Target, a T9SS type A sorting domain-containing protein from Coprobacter: MRIFSRDHRIVVIAENPVRLDIYNVDGKLVHSGQNIFGRNEVSVPTGNYVVKVTGENGKNFSLKITVS

Starting antibody Fv, heavy and light chains: VH: EVQLVESGAEVKKPGASVKVSCKASGYTFTKYDIHWVRQAPGQRLEWMGWIDPKSGEAKYSQKFQDRVTITRDTSASTAYMELSSLRSEDTAIYYCARDFSEDDDDEEPTYWGEFGYWGQGTLVTVSS VL: QSALTQPASVSGSPGQSITISCTGTSSDVGRLLFLSWFQQHPGKAPKLMLYDESERPSGVSSRFSGSKSGNTASLTISGLQAEDEADYYCSSFLSMNNFVFGGGTKLTVL

Numbering is sequential along each chain. The site is a strand surface spanning target Y23, N48–K52 and G58–T66, with the adjoining N24–G27 loop. The heavy chain surrounds target K64 and runs its CDR-H3 backbone alongside target S62, while the light chain covers target Y23, V50 and the loop. All structures and binding effects are computed, not measured, and may be mistaken.

Each mutant is made from and compared with the reference, the best design so far.

## Mutant 1

Adding light-chain L94D should make binding far weaker. This CDR-L3 leucine only grazes target D26 and G27; the aspartate holds no lasting contact, and the antibody binds in a different modelled pose. Repulsion from target D26 or disturbance of CDR-L3 may be responsible.

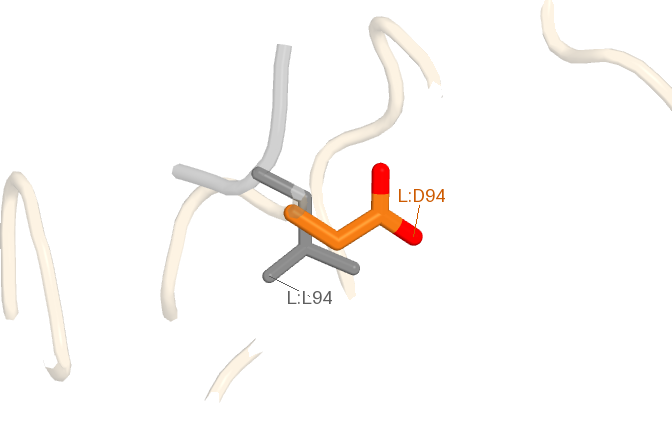
Light-chain L94D, with the old binder overlaid on the new pose; old side chains are gray, new ones orange, and target residues, none close enough to appear here, blue. Dashes in these pictures mark polar contacts in a single prediction; the text follows the consensus of the predictions, so the two can differ.

## Mutant 2

For heavy-chain E57Y with light-chain S95A, the prediction is sharply reduced binding. Heavy-chain E57 hydrogen-bonds to target N48, and light-chain S95 rests against target D26. The mutant has no reliable pose, and either change to these polar residues could be the cause.

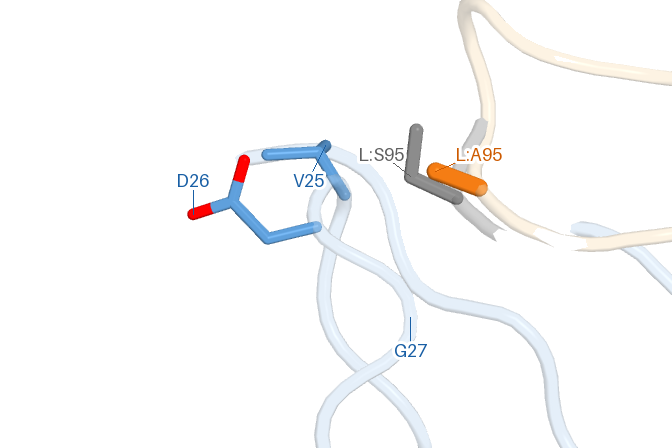
Light-chain S95A beside target V25, D26 and G27.

## Mutant 3

The heavy-chain Y111E, light-chain M96I mutant is expected to bind much more weakly. The tyrosine lies against target N60 and F61 and hydrogen-bonds to the N60 backbone. The methionine packs among target V25, N48, Y49, V50 and K64, and pairs with the V25 backbone. Replacing a ring with a charge and a flexible chain with a branched one leaves no dependable pose.

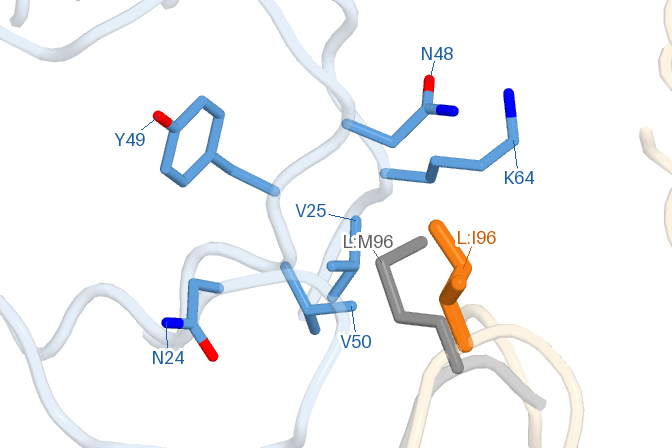
Light-chain M96I with target N24, V25, N48–V50 and K64.

## Mutant 4

Heavy-chain Y111H should tighten binding. The histidine keeps the tyrosine's packing against target F61 but lacks its contacts with target N60 in this model. A smaller ring may fit more comfortably, though the contacts do not explain the gain. This mutant becomes the reference.

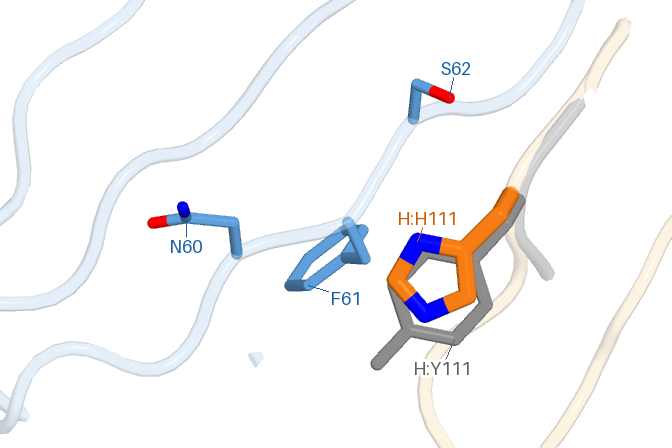
Heavy-chain Y111H beside target N60, F61 and S62.

## Mutant 5

Heavy-chain D52R and T110N together are predicted to reduce binding greatly, and no convincing pose emerges. Heavy-chain D52 forms a salt bridge with target K64, so arginine probably turns attraction into repulsion. Heavy-chain T110 pairs backbones with target S62, and its replacement may also contribute.

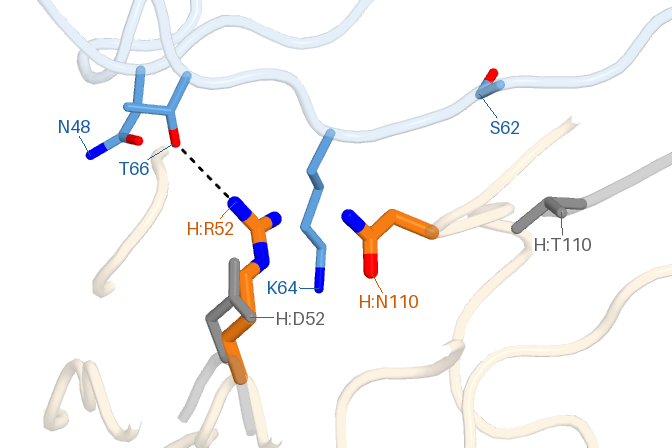
Heavy-chain D52R and T110N with target N48, S62, K64 and T66.

## Mutant 6

All told, the heavy-chain D52N, light-chain M96I mutant is computed to bind far more weakly. Asparagine keeps the aspartate's shape but cannot form its salt bridge to target K64, while isoleucine lacks methionine's reach toward target V50. The pose is unresolved, and the two effects cannot be separated.

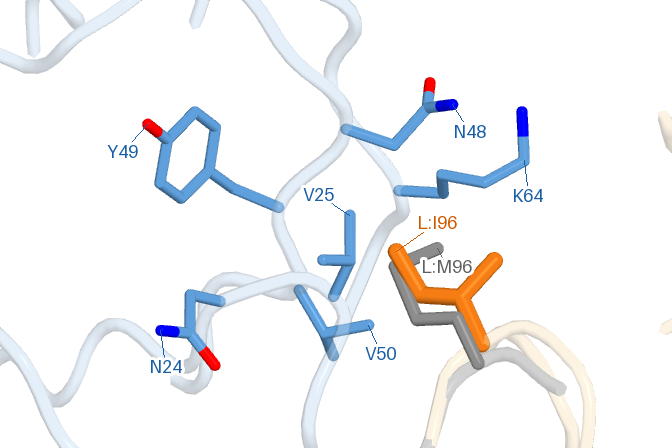
Light-chain M96I amid target N24, V25, N48–V50 and K64.

## Mutant 7

Adding light-chain F93V and M96V should weaken binding severely. Position 93 loses its packing on target G27 and V50, and position 96 retains only packing on target V25 and N48, without the backbone bond. Light-chain F34 also leaves target Y23. The valines appear too short to cover this patch.

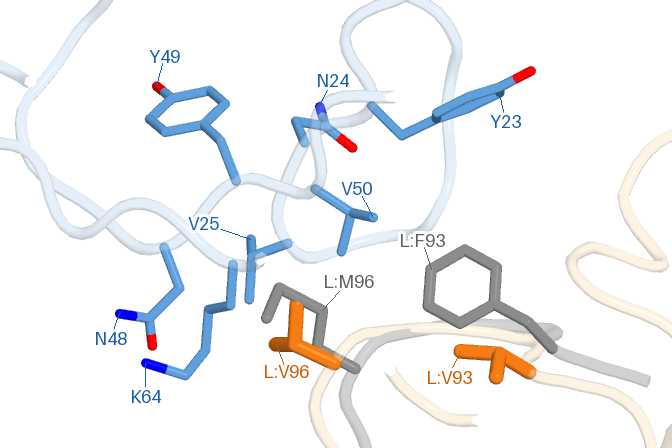
Light-chain F93V and M96V with target Y23–V25, N48–V50 and K64.

## Mutant 8

For heavy-chain D52Y with light-chain L94F, the predicted result is a steep drop in binding. The tyrosine merely brushes target K64, where aspartate packs and forms a salt bridge. The phenylalanine, like leucine, only skims target D26 and G27. The lost charge pair is the likelier cause.

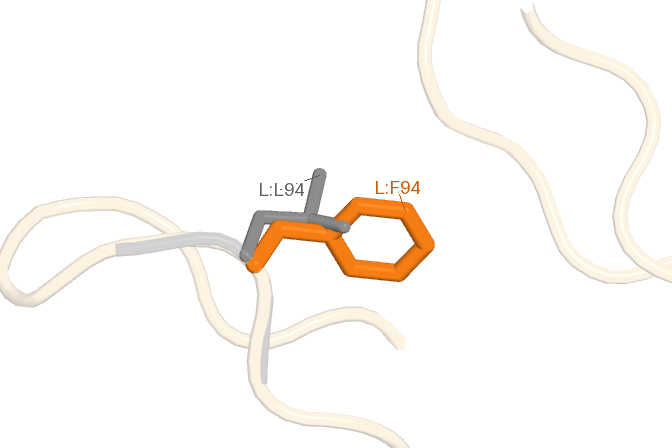
Light-chain L94F, with no target residue near enough to draw.

## Mutant 9

The light-chain S95W, N97Y mutant is expected to bind far less strongly. Position 95 trades target D26 for target Y23, G27 and V50, position 97 loses its faint contact with target V25, and the pose changes. CDR-L3 may lack room for these rings in its original placement.

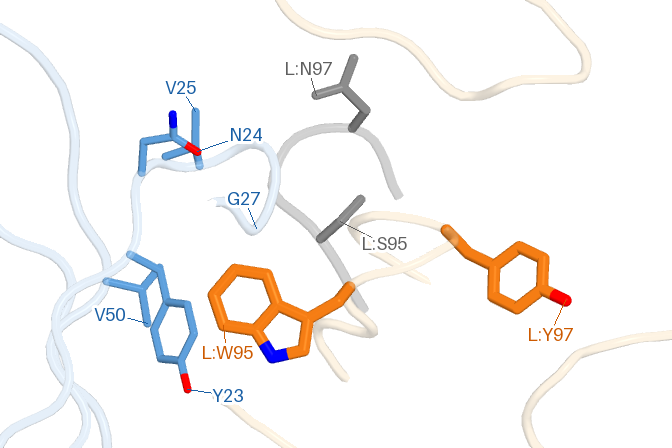
Light-chain S95W and N97Y with target Y23–V25, G27 and V50, the old binder overlaid on the new pose.

## Mutant 10

Heavy-chain E108Y should leave binding about the same. The glutamate has no persistent contact, whereas tyrosine packs on target M1, R2, I3, F61 and L63 and hydrogen-bonds to the I3 backbone. Heavy-chain P109 meanwhile loses target F61, perhaps offsetting the gain. The mutation is not kept.

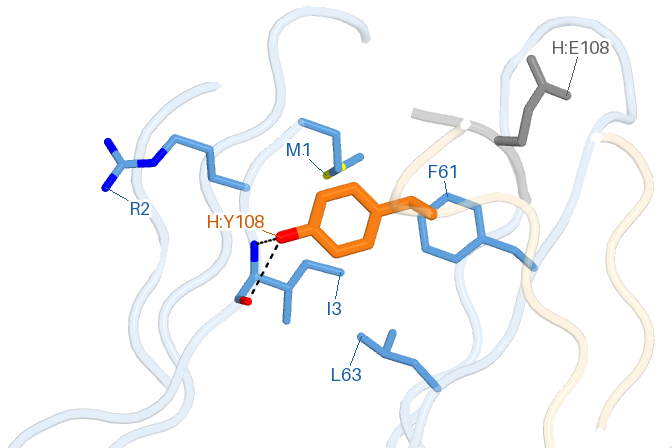
Heavy-chain E108Y with target M1–I3, F61 and L63, the old binder overlaid on the new pose.

## Mutant 11

Light-chain S95T with M96S is predicted to reduce binding heavily. Position 95 moves from target D26 to Y23, and serine keeps none of the methionine's contacts. As the pose shifts, heavy-chain W50 and D52 turn from target K64 toward V25 and N48, respectively, and heavy-chain E57 loses its hydrogen bond. A new salt bridge from heavy-chain K59 to target D26 does not appear to compensate.

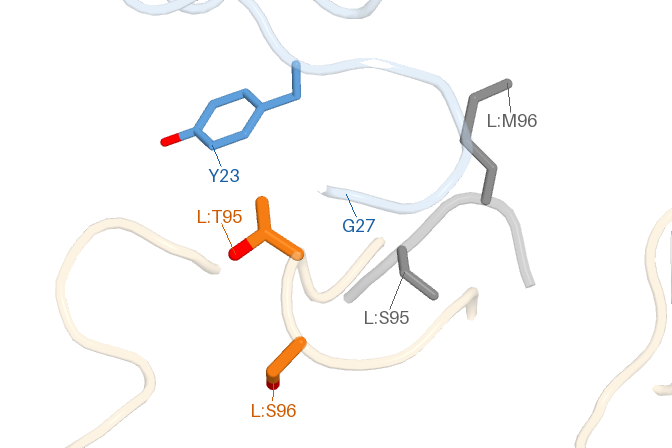
Light-chain S95T and M96S with target Y23 and G27, the old binder overlaid on the new pose.

## Mutant 12

Overall, the heavy-chain W112Q mutant is modelled as binding much more weakly. The tryptophan packs on target V50, L63 and K64 while its backbone hydrogen-bonds to target S62; glutamine packs only on target F61. The pose slips, and target K64 loses heavy-chain D52 and gains heavy-chain D99. The large ring seems to hold CDR-H3 in register.

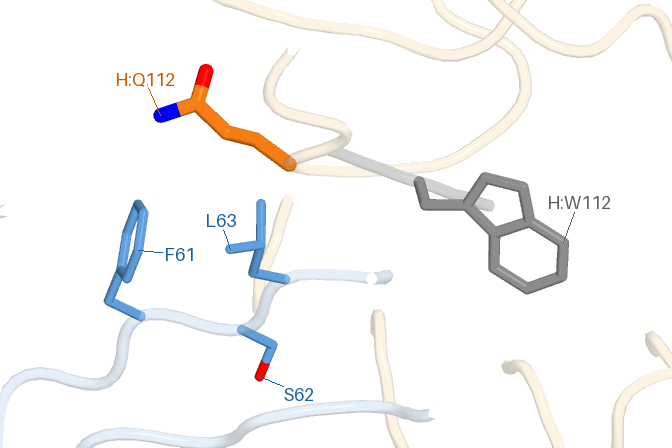
Heavy-chain W112Q with target F61–L63, the old binder overlaid on the new pose.

## Mutant 13

Adding heavy-chain P109W should make little difference to binding. Proline packs on target F61, which the larger tryptophan hardly reaches, and a salt bridge appears between heavy-chain E102 and target K59. The reference is unchanged.

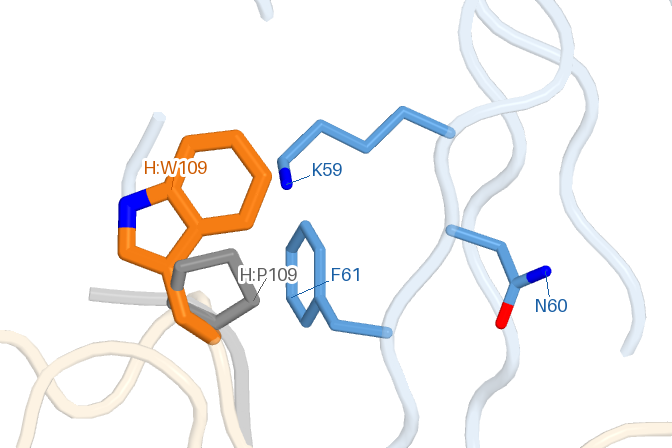
Heavy-chain P109W beside target K59–F61.

## Mutant 14

For heavy-chain D33E with T110N, the prediction is a large loss of binding, with no trustworthy pose. Glutamate keeps the charge that pairs with target K64 but may be too long. Asparagine favors strands less than threonine and may unsettle the backbone pairing with target S62. Neither is tested alone.

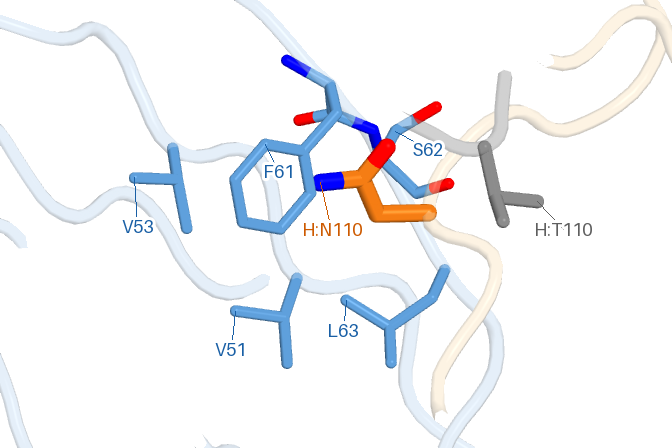
Heavy-chain T110N, overlaid on the earlier pose, with target V51, V53 and F61–L63.

## Mutant 15

The heavy-chain E108N, light-chain M96F mutant is expected to bind more weakly. The asparagine gains only glancing contact with target M1 and F61. The phenylalanine reproduces the methionine's packing and its backbone bond to target V25, so the contacts leave the decline unexplained.

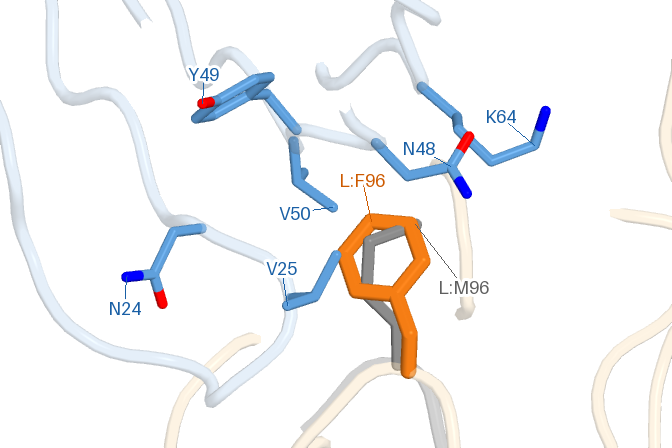
Light-chain M96F with target N24, V25, N48–V50 and K64.

## Mutant 16

Light-chain E55L and N97T together should strengthen binding. Leucine just reaches target N60, where glutamate has no stable contact, and threonine grazes target V25 as asparagine does. Such marginal contacts explain little and single out neither mutation. Both enter the reference.

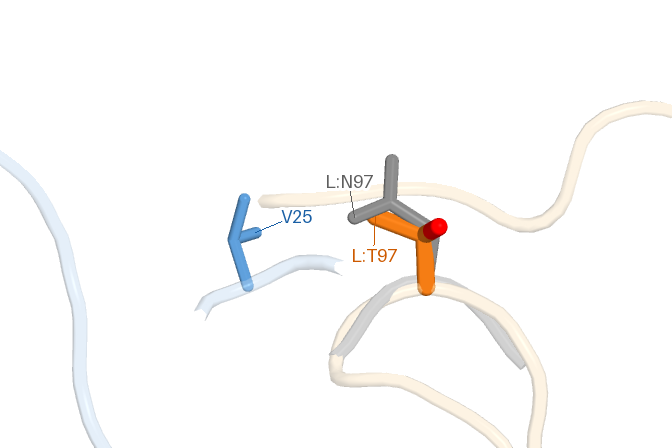
Light-chain N97T beside target V25.

## Mutant 17

Light-chain R31E is predicted to have essentially no effect on binding. In the current reference the arginine only brushes target Y23 and G27, and glutamate makes no lasting contact. Charge seems unimportant at this edge, and arginine is retained.

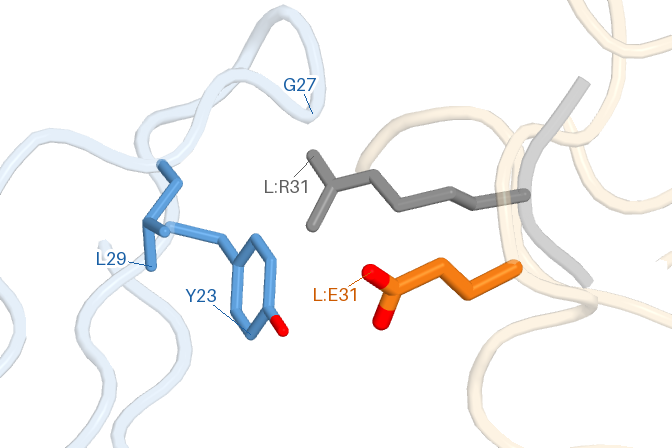
Light-chain R31E near target Y23, G27 and L29.

## Mutant 18

All told, the heavy-chain P109S, light-chain L55F mutant is computed to bind more strongly. The phenylalanine lightly touches target G58 as well as N60, and serine gives up most of proline's packing on target F61. Heavy-chain H111 also leaves F61, while heavy-chain E108 packs there and hydrogen-bonds to the target M1 backbone. Heavy-chain W50 gains target N48. Removing proline may let CDR-H3 resettle, though neither mutation is isolated. Both are kept.

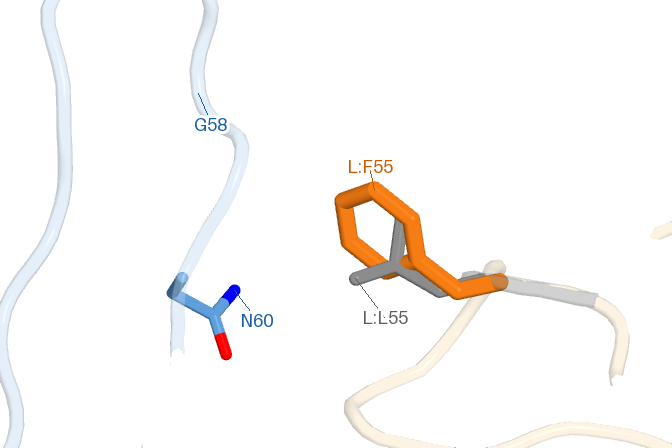
Light-chain L55F beside target G58 and N60.

## Final design

Mutant 18 is the best design overall and is predicted to bind far better than the start, with a confidently modelled interface. It carries heavy-chain P109S and Y111H and light-chain E55F and N97T.

Final sequence: VH: EVQLVESGAEVKKPGASVKVSCKASGYTFTKYDIHWVRQAPGQRLEWMGWIDPKSGEAKYSQKFQDRVTITRDTSASTAYMELSSLRSEDTAIYYCARDFSEDDDDEESTHWGEFGYWGQGTLVTVSS VL: QSALTQPASVSGSPGQSITISCTGTSSDVGRLLFLSWFQQHPGKAPKLMLYDESFRPSGVSSRFSGSKSGNTASLTISGLQAEDEADYYCSSFLSMTNFVFGGGTKLTVL

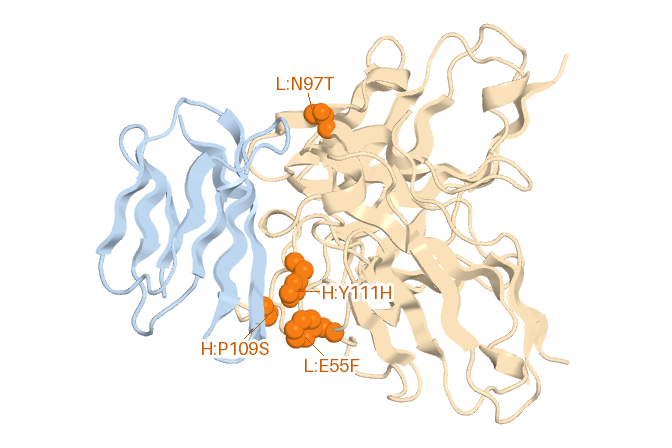
The final complex, with the target pale blue, the binder pale orange and side chains that differ from the start as orange spheres.

The predictions favor short acidic side chains at heavy-chain 33 and 52 around target K64, tryptophan at heavy-chain 112 over target V50 and L63, and intact backbone pairing of heavy-chain T110 and W112 with target S62. In the light chain they favor aromatic F93 and long, flexible M96 over the target V25–V50 patch, with small S95 beside target D26. Apart from heavy-chain W112, these preferences rest on paired mutations. Light-chain F34 and D52, which meet target K52, persist but are untested.

The predicted gains come from around this core: histidine at heavy-chain 111 and, in combinations, serine at heavy-chain 109, a hydrophobic residue at light-chain 55 and threonine at light-chain 97. The models argue against removing the acids near target K64, shortening the central hydrophobic side chains, placing aspartate at light-chain 94 or crowding light-chain 95 and 97 with rings. Extra bulk at heavy-chain 108 or 109 brings no predicted benefit, even when it adds contacts.